Antibody Fv substitutions against rat galectin-3-binding protein

The target is the SRCR domain of rat galectin-3-binding protein: MRLVNGASASEGRVEIFYRGRWGTVCDNLWNLLDAHVVCRALGYENATQALSRAAFGPGKGPIMLDEVECTGNESSLANCSSLGWMVSHCGHEKDAGVVCS

The starting Fv, numbered sequentially along each chain: VH: DVQLQESGPSLVKPSQTLSLTCSVTGDSIKYFQVSWIRKFPGNRLEYMGYVTFNGYSYYNPSLKSRISITRDTSKNQYYLDLNSVTTEDTATYYCANDEFEYWGQGTLVTVSA VL: DIVLTQSPATLSVTPGNSVSLSCRASQSISKNLHWYQQKSHESPRLLIKAASTLLSGIPSRFSGSGSGTDFTLSINSVETEDFGMYFCQQDLVDPLTFGGGTKLEIK

The predicted pose of the binder on its target:
């Protein structure tokens, strides 16, 4: 998992490596609890923002996760509720992002 | 809290460019992203497009050749330019955030000779 | 473009009665459907996100249901301040689109 196209390493579009490919996360239901899981998994304390609508620009590749609904305590996005891997109707104009602290 | 307010001319002549400004004030607006929506007579709403906090612009394909949405971060202002207007562009124009939780009051723009 | 069809176009109701407003999508949009209220001379007000999530500060008499193509906004015991226009909106696929609206008016 990585953050791409931010002004620093602590912010950017969320990208996930799955089955040999990098892909993005759709912003449907995207919220601060989901962002906390991302930021903590990357070694930051918490998120300060959950950003939608390709705020950090559109990515490429598959939409890896959609309708992610974390409790905020999961060790990674893979452990959160979602539609399942690579199940989405989203385009990259809906790529989710985070700002970590 | 966040407040948005549209400003610009209320009357524009056909073939001219309609130019509107959305002014954003409030707390924590560094990552604020603005959409433009218009409401035609007869209550039809149309999403026009948006600009991200980093200046990426996304447009409704129906307007793509005529629309420009930009921003000035130093002023917290977001701009809509719609070229080559016709009477069919008469509408109330709104700016809103990308999740549509905060809306400006709207400004009526009439396109008339 | 995804077309959202709202029905009825106008709904007349006596305050205190309950109503349901319909929104139908031209293709499945999962839960990516949002409801707005717009009173005369006001801006749209977001009521419900993601088909059924009531926003903070919105009265509990409002509720939303549905998934896929068929969605309903329900108002239990309509109050006089509830009269106005109601719009649904989808954000699954760009461009974002709105329904044609339902006018809720006093009977």
């Amino acid at each position: 998992m990585r953050l791409v196209n931010g002004a620093s390493a602590s912010e950017g579009r969320v990208e996930i490596f799955y089955r040999g490919r990098w892909g993005t996360v759709c912003d449907n239901l995207w919220n601060l609890l989901d962002a906390h899981v991302v930021c903590r998994a990357l070694g930051y304390e918490n998120a300060t923002q959950a950003l939608s609508r390709a705020a950090f620009g559109p990515g490429k590749g598959p939409i890896m996760l959609d309708e992610v609904e974390c409790t905020g305590n999961e060790s990674s996005l893979a452990n959160c509720s979602s539609l399942g891997w690579m199940v989405s109707h989203c385009g990259h104009e809906k790529d989710a992002g985070v700002v970590c602290s | 809290d966040v407040q948005l307010q549209e400003s610009g001319p209320s009357l524009v002549k056909p073939s001219q460019t309609l130019s509107l400004t959305c002014s954003v004030t409030g707390d924590s607006i560094k990552y604020f992203q603005v959409s433009w929506i218009r409401k035609f007579p007869g209550n039809r709403l149309e999403y026009m497009g948006y600009v991200t906090f980093n200046g990426y612009s996304y447009y409704n394909p129906s307007l793509k050749s005529r629309i420009s949405i930009t921003r000035d971060t130093s002023k917290n202002q977001y701009y809509l330019d719609l070229n080559s207007v016709t009477t069919e562009d008469t509408a109330t124009y709104y700016c809103a955030n990308d999740e549509f939780e905060y809306w400006g009051q709207g400004t009526l723009v009439t396109v008339s000779a | 473009d995804i077309v959202l069809t709202q029905s009825p176009a106008t709904l007349s109701v006596t305050p205190g009665n309950s109503v349901s407003l319909s929104c139908r999508a031209s293709q499945s949009i999962s839960k990516n459907l949002h409801w707005y209220q717009q009173k005369s001379h006001e801006s749209p007000r977001l009521l419900i996100k993601a088909a059924s999530t009531l926003l903070s500060g919105i009265p509990s008499r409002f509720s939303g249901s549905g998934s896929g193509t068929d969605f309903t906004l329900s108002i239990n015991s309509v109050e006089t301040e509830d009269f106005g226009m109601y719009f649904c909106q989808q954000d699954l696929v760009d461009p974002l689109t709105f329904g044609g609206g339902t006018k809720l008016e006093i009977k």

Nothing here was measured, and all structures and effects on binding are computed predictions.

The first step puts threonine in place of VH Asp98 in CDR-H3, and is predicted to stabilize the complex. Both side chains lie against target Arg53, so the local contacts do not explain the gain. Nearby, VH Glu99 picks up a hydrogen bond to target Ser52, while VH Tyr47 loses its bond to Arg53. This variant becomes the reference, the design that later steps build on and are compared with.

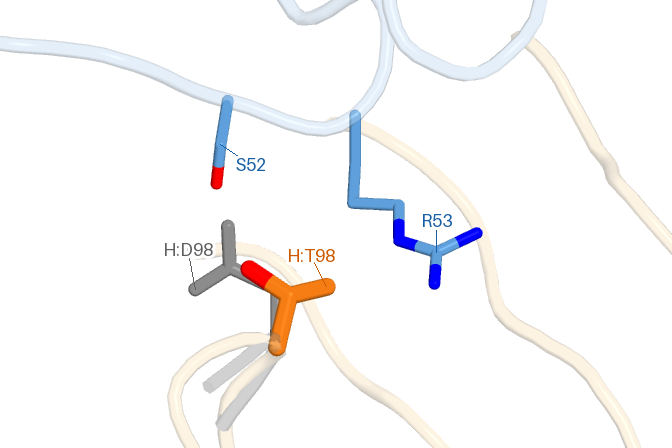
Threonine in place of VH Asp98 beside target Ser52 and Arg53, with the old side chain gray, the new one orange and target residues blue. The close-ups each come from a single predicted structure, whose polar contacts are dashed; some don't hold up in repeat predictions, and the text doesn't count them.

Next come lysine in place of VH Asn54 in CDR-H2, with alanine in place of VL Leu92 and serine in place of VL Asp94 in CDR-L3. Together they are predicted to boost binding. Asn54 only grazed the target, whereas lysine reaches the backbone of target Asn5 and rests on Phe56. Serine gives up a salt bridge to target Arg53, but replaces a like-charge encounter with target Glu93 by a hydrogen bond. VL position 92 stays marginal. The individual contributions cannot be separated, and all three enter the reference.

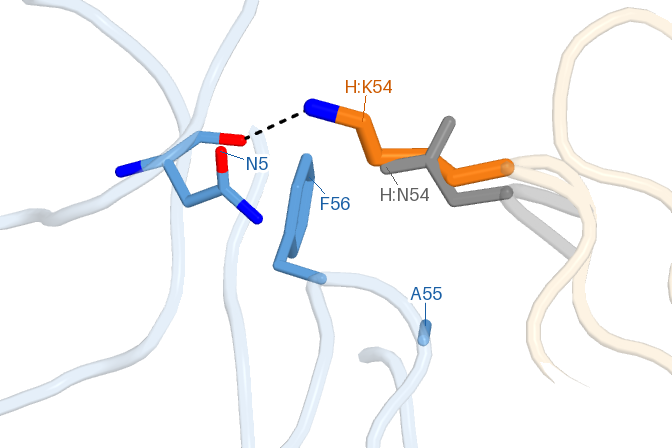
Lysine in place of VH Asn54, with target Asn5, Ala55 and Phe56.

Tryptophan in place of VH Thr52, tyrosine in place of VH Thr98 and leucine in place of VL Ser30 are predicted to destabilize the complex severely. The aromatics do add contacts, tryptophan with the backbone of target Arg53 and tyrosine with Leu51 and Ser52. But VH Gln33 and Lys54 lose packing, and leucine cannot keep the serine's hydrogen bond to target Glu67. The larger rings may displace neighbors that already fit. The reference stays.

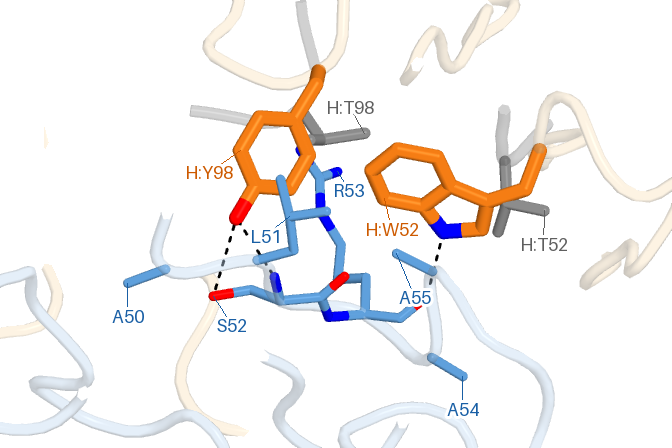
Tryptophan in place of VH Thr52 and tyrosine in place of VH Thr98, along target Ala50 to Ala55.

With methionine in place of VH Tyr58, glutamine in place of VL Lys31 and asparagine in place of VL Ser94, predicted binding is greatly diminished. In the reference, Tyr58 lies against target Ala54 and Glu93, Lys31 forms a salt bridge with target Glu69, and Ser94 bonds to Glu93. The variant has no reliable docking arrangement, so its contacts cannot be read, although glutamine necessarily forfeits the charge pairing. It is set aside.

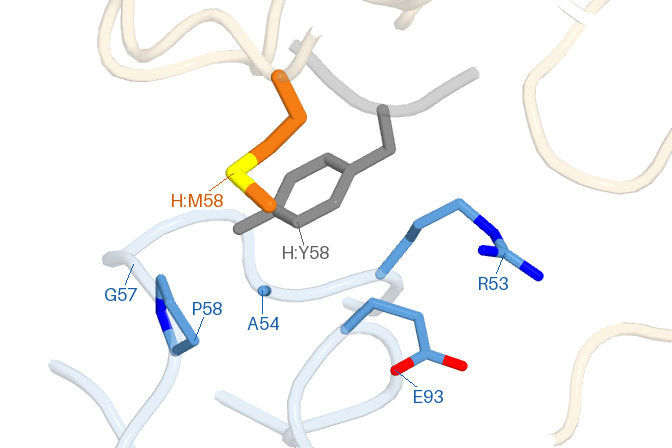
Methionine in place of VH Tyr58, with target Arg53, Ala54, Gly57, Pro58 and Glu93.

The following step combines tryptophan in place of VH Phe53, tyrosine in place of VL Asp91 and glycine in place of VL Ala92, and is predicted to destabilize the complex sharply. Phe53 had covered target Ala55 and Phe56, and the backbone of Asp91 had bonded to target Lys94. Again the Fv cannot be placed with confidence. Extra bulk or a looser CDR-L3 could be responsible, and none of the three is kept.

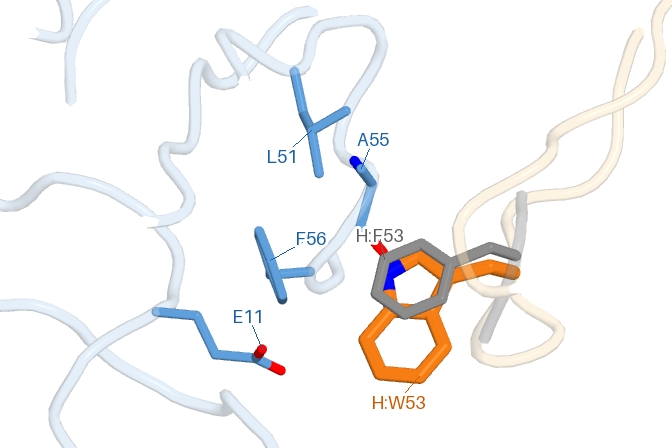
Tryptophan in place of VH Phe53, with target Glu11, Leu51, Ala55 and Phe56.

Lysine in place of VH Gln33 in CDR-H1, paired with threonine in place of VH Tyr58, is predicted to diminish binding heavily. Lysine still touches target Ala55 but loses the glutamine's hydrogen bond to the Ser52 backbone, and it brings a positive charge toward the stretch carrying Arg53. Threonine keeps contact with target Glu93 but no longer reaches Ala54. Either change could matter, and both are dropped.

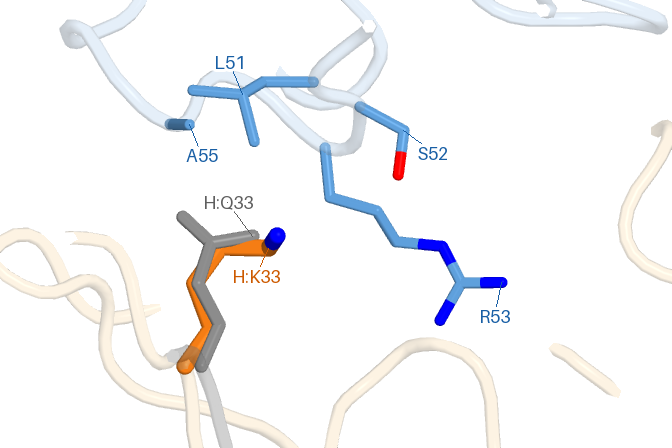
Lysine in place of VH Gln33, with target Leu51, Ser52, Arg53 and Ala55.

On its own, aspartate in place of VH Lys54 is predicted to destabilize the complex. The bond to the backbone of target Asn5 goes, packing on Phe56 dwindles, and VH Tyr56 loses its own bond to Asn5. Since the original asparagine also made little contact, this position probably needs a long side chain that can donate a hydrogen bond. Lysine stays.

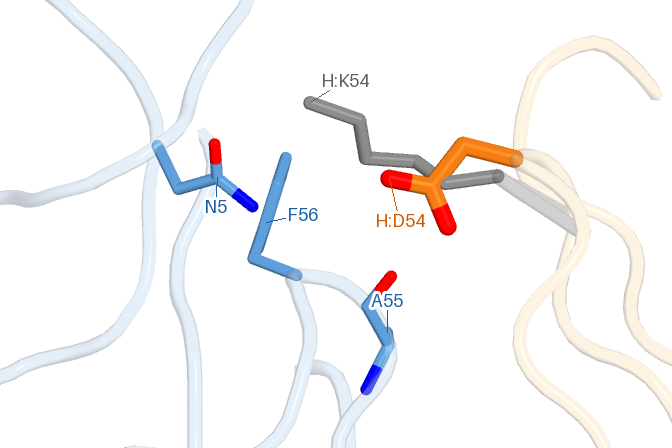
Aspartate in place of VH Lys54, with target Asn5, Ala55 and Phe56.

Arginine in place of both VH Tyr58 and VH Thr98 brings a steep fall in predicted binding. The old residues sat against target Ala54 and Glu93, and against Arg53, respectively, and the variant has no trustworthy pose to compare. Added positive charge near Arg53 is a plausible cause, but only an inference. The reference is unchanged.

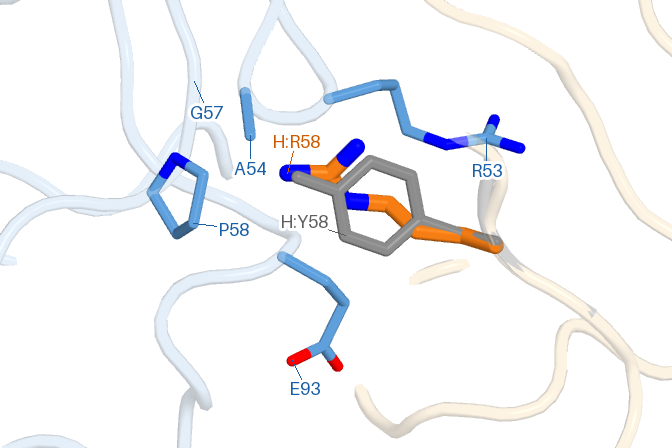
Arginine in place of VH Tyr58, overlaid on the earlier design's pose, with target Arg53, Ala54, Gly57, Pro58 and Glu93.

Another step puts tyrosine in place of VH Phe53, aspartate in place of VH Thr98 and arginine in place of VL Ser30. The set is predicted to diminish binding. Salt bridges do form, from aspartate to target Arg53 and from arginine to target Glu67. However, tyrosine loses the packing on target Ala55, and VH Lys54 and Tyr56 both lose their bonds to Asn5. The new charge pairs apparently do not compensate, and the set is discarded.

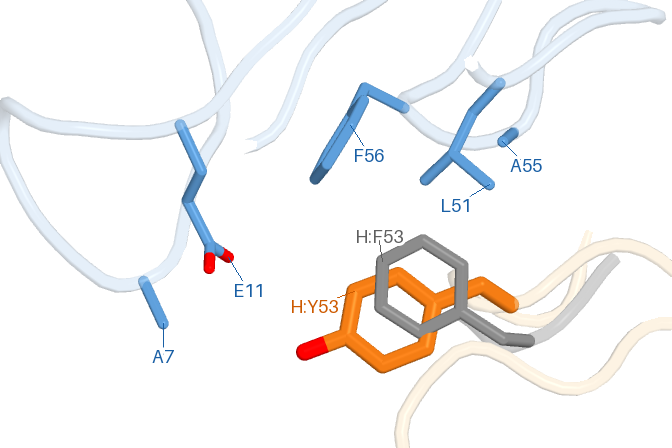
Tyrosine in place of VH Phe53, with target Ala7, Glu11, Leu51, Ala55 and Phe56.

Isoleucine in place of VH Tyr31 in CDR-H1 is predicted to destabilize the complex. Tyrosine spreads across target Gln49, Leu51 and Val99 while hydrogen bonding to Glu11. Isoleucine keeps Leu51, touches Phe56 and bonds to Gln49 through its backbone, but gives up Glu11 and Val99. This patch seems to suit a broad ring with a polar tip, so tyrosine remains.

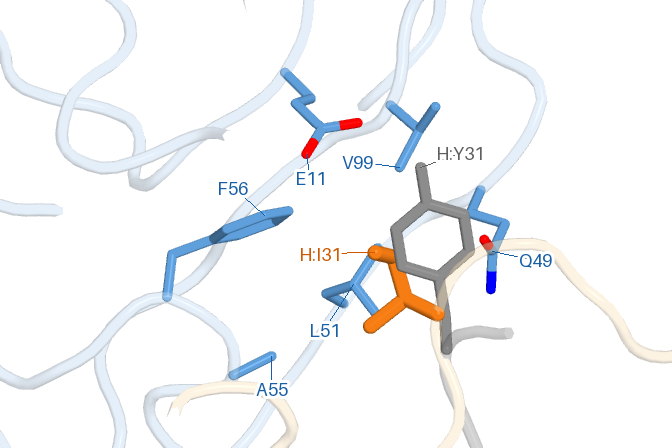
Isoleucine in place of VH Tyr31, with target Glu11, Gln49, Leu51, Ala55, Phe56 and Val99.

In CDR-L1, tyrosine in place of VL Asn32 is predicted to diminish binding. It preserves the asparagine's contact with target Asn28 and hydrogen bond to Glu67, and adds packing on Leu29 and Glu67. The cost falls on its neighbors: VL Ser30 loses its bond to Glu67, and VL Lys31 its salt bridge to Glu69. The compact asparagine, which probably lets the whole loop engage, is retained.

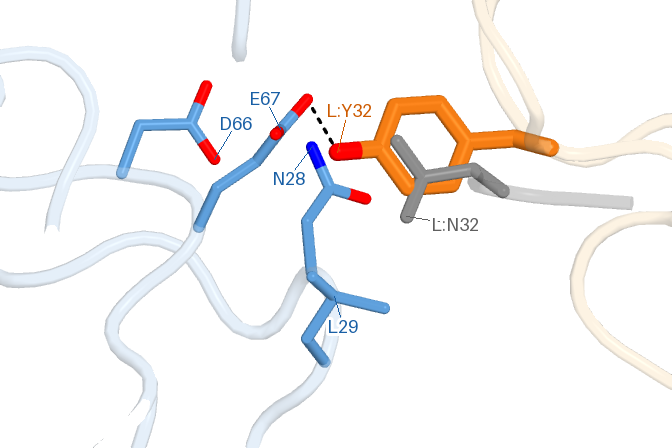
Tyrosine in place of VL Asn32, with target Asn28, Leu29, Asp66 and Glu67.

Isoleucine in place of VH Tyr31 returns alongside arginine in place of VH Tyr58 and aspartate in place of VL Leu96, and the combination is predicted to destabilize the complex. Aspartate turns a packing contact with target Arg53 into a salt bridge. Isoleucine again lacks the bond to target Glu11, though VH Lys30 now pairs with that residue. Arginine touches target Glu93 without a salt bridge, while VH Tyr50 and VL Ser94 lose their bonds there. Isoleucine was unfavorable alone, so the result says little about the other two. The reference holds.

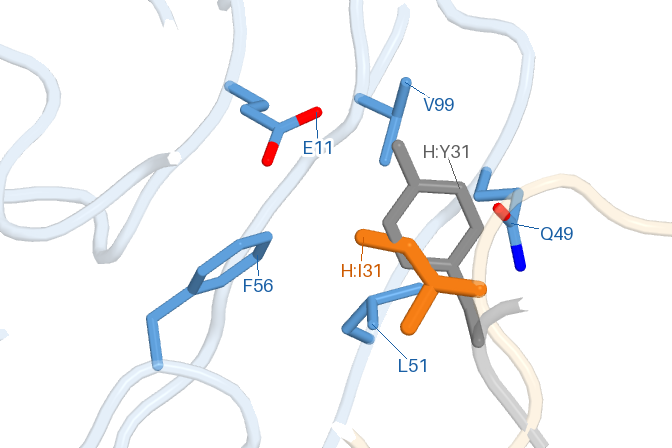
Isoleucine in place of VH Tyr31, with target Glu11, Gln49, Leu51, Phe56 and Val99.

Methionine in place of VH Phe100 in CDR-H3, together with aspartate in place of VL Leu96 in CDR-L3, is predicted to boost binding. Aspartate forms a salt bridge with target Arg53, where leucine offered only nonpolar contact, and VH Tyr47 releases its bond to that arginine. Neither residue at VH position 100 touches the target consistently. The salt bridge is the visible explanation, though an indirect effect of methionine cannot be excluded. Both join the reference.

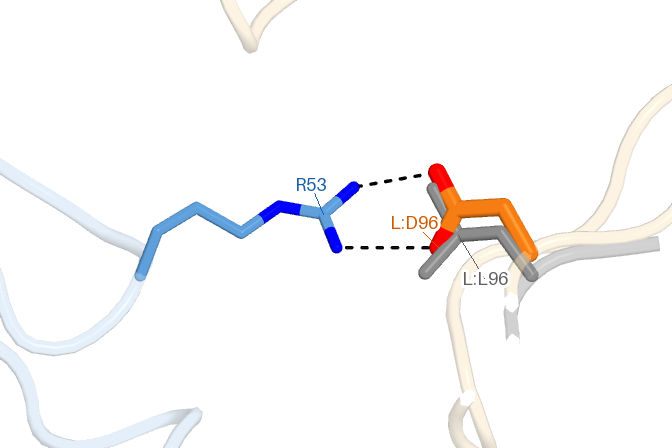
Aspartate in place of VL Leu96, with target Arg53.

Phenylalanine in place of VH Tyr31, with tyrosine in place of both VH Thr52 and VH Phe53, is predicted to destabilize the complex badly. Phenylalanine keeps the packing but has no hydroxyl for target Glu11. Tyr52 makes new contacts along target Ser52 to Ala55, yet Tyr53 loses steady contact altogether, and VH Gln33, Lys54 and Tyr56 each lose an interaction. As with tryptophan earlier, a ring at VH position 52 may crowd its neighbors. Nothing carries forward.

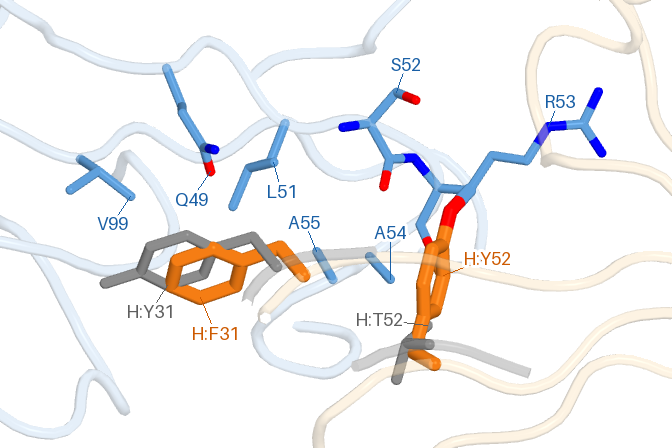
Phenylalanine in place of VH Tyr31 and tyrosine in place of VH Thr52, with target Gln49, Leu51 to Ala55 and Val99.

Arginine in place of each of VH Tyr31, VH Tyr58 and VL Ser30 is predicted to diminish binding sharply. Arg31 and Arg30 form salt bridges with target Glu11 and Glu67, respectively. But Arg31 abandons the packing on target Gln49 and Leu51, and Arg58 hardly reaches Glu93. Charge pairing seems a poor exchange for the tyrosines' flat surfaces, and the reference stands.

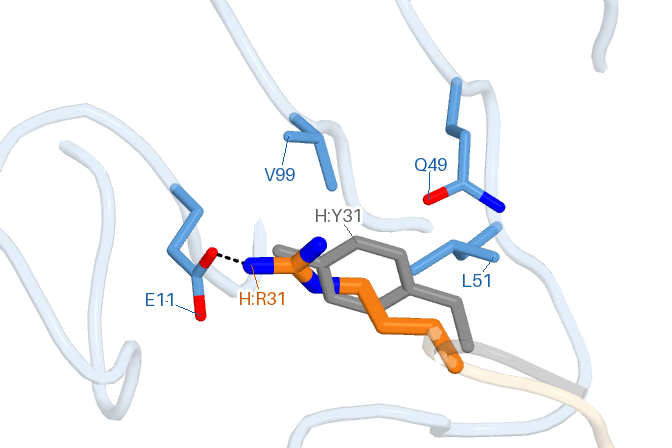
Arginine in place of VH Tyr31, with target Glu11, Gln49, Leu51 and Val99.

With glutamine in place of VH Tyr56, histidine in place of VH Tyr58 and histidine in place of VL Ala92, the complex is predicted to be destabilized. Glutamine loses the bond to target Asn5 and only brushes Gly57 and Pro58, where the ring had rested. His58 loses contact with target Glu93, as do the hydrogen bonds from VH Tyr50 and VL Ser94. VL position 92 remains peripheral, so the CDR-H2 changes are the likelier cause. None is adopted.

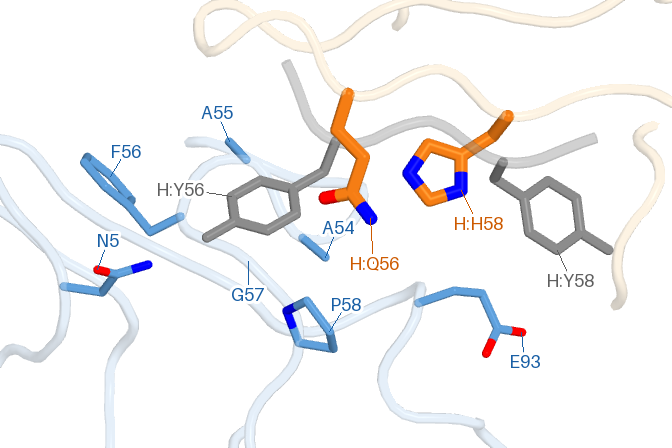
Glutamine in place of VH Tyr56 and histidine in place of VH Tyr58, with target Asn5, Ala54 to Pro58 and Glu93.

Valine in place of VH Phe53 and glycine in place of VL Ala92 are predicted to diminish binding. Valine scarcely reaches target Ala55 and leaves Phe56, which VH Tyr31 now touches, and VH Tyr56 loses its bond to Asn5. Glycine makes the same faint contacts as alanine. Lost aromatic packing is the simplest reading, though added loop flexibility may contribute. The pair is not kept.

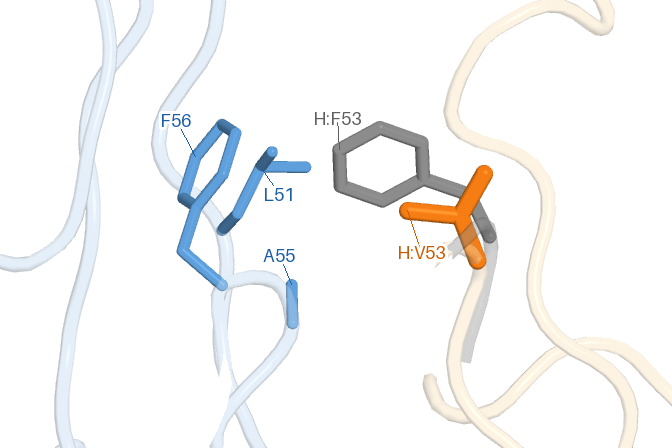
Valine in place of VH Phe53, with target Leu51, Ala55 and Phe56.

The best design overall carries VH Lys54, Thr98 and Met100 with VL Ala92, Ser94 and Asp96. It has a confidently modelled interface and is predicted to bind far better than the starting Fv: VH: DVQLQESGPSLVKPSQTLSLTCSVTGDSIKYFQVSWIRKFPGNRLEYMGYVTFKGYSYYNPSLKSRISITRDTSKNQYYLDLNSVTTEDTATYYCANTEMEYWGQGTLVTVSA VL: DIVLTQSPATLSVTPGNSVSLSCRASQSISKNLHWYQQKSHESPRLLIKAASTLLSGIPSRFSGSGSGTDFTLSINSVETEDFGMYFCQQDAVSPDTFGGGTKLEIK

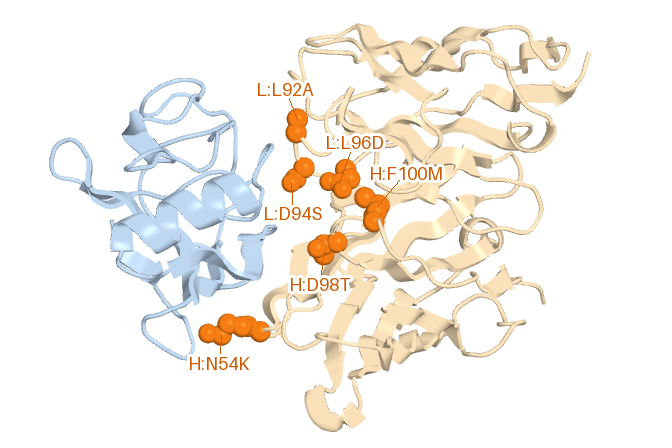
The whole final complex, with the target pale blue, the binder pale orange and side chains that differ from the start as orange spheres.

Against this target, the predictions favor aromatic packing from VH, tipped with hydrogen bonds. VH Tyr31 covers target Gln49, Leu51 and Val99 and bonds to Glu11, VH Phe53 lies on Ala55 and Phe56, and VH Tyr56 rests on Gly57 and Pro58, sharing Asn5 with the long side chain of VH Lys54. VH Gln33 and Tyr50 hold the target backbone at Ser52 and Arg53. Every variant lacking VH Tyr58 fares worse, though it is never changed alone.

Charge is favored selectively. Target Arg53 suits an acid at VL position 96 and a small neutral threonine at VH position 98, while target Glu93 suits a neutral hydrogen bond partner such as VL Ser94. Target Glu67 and Glu69 are served by compact polar residues at VL positions 30 and 32, with lysine between them. The predictions argue against an acid at VH position 54 and a ring at VL position 32 and, less directly, against bulk at VH positions 52 and 98 or trading interface tyrosines for arginines. A new contact tends not to help when neighboring residues lose theirs.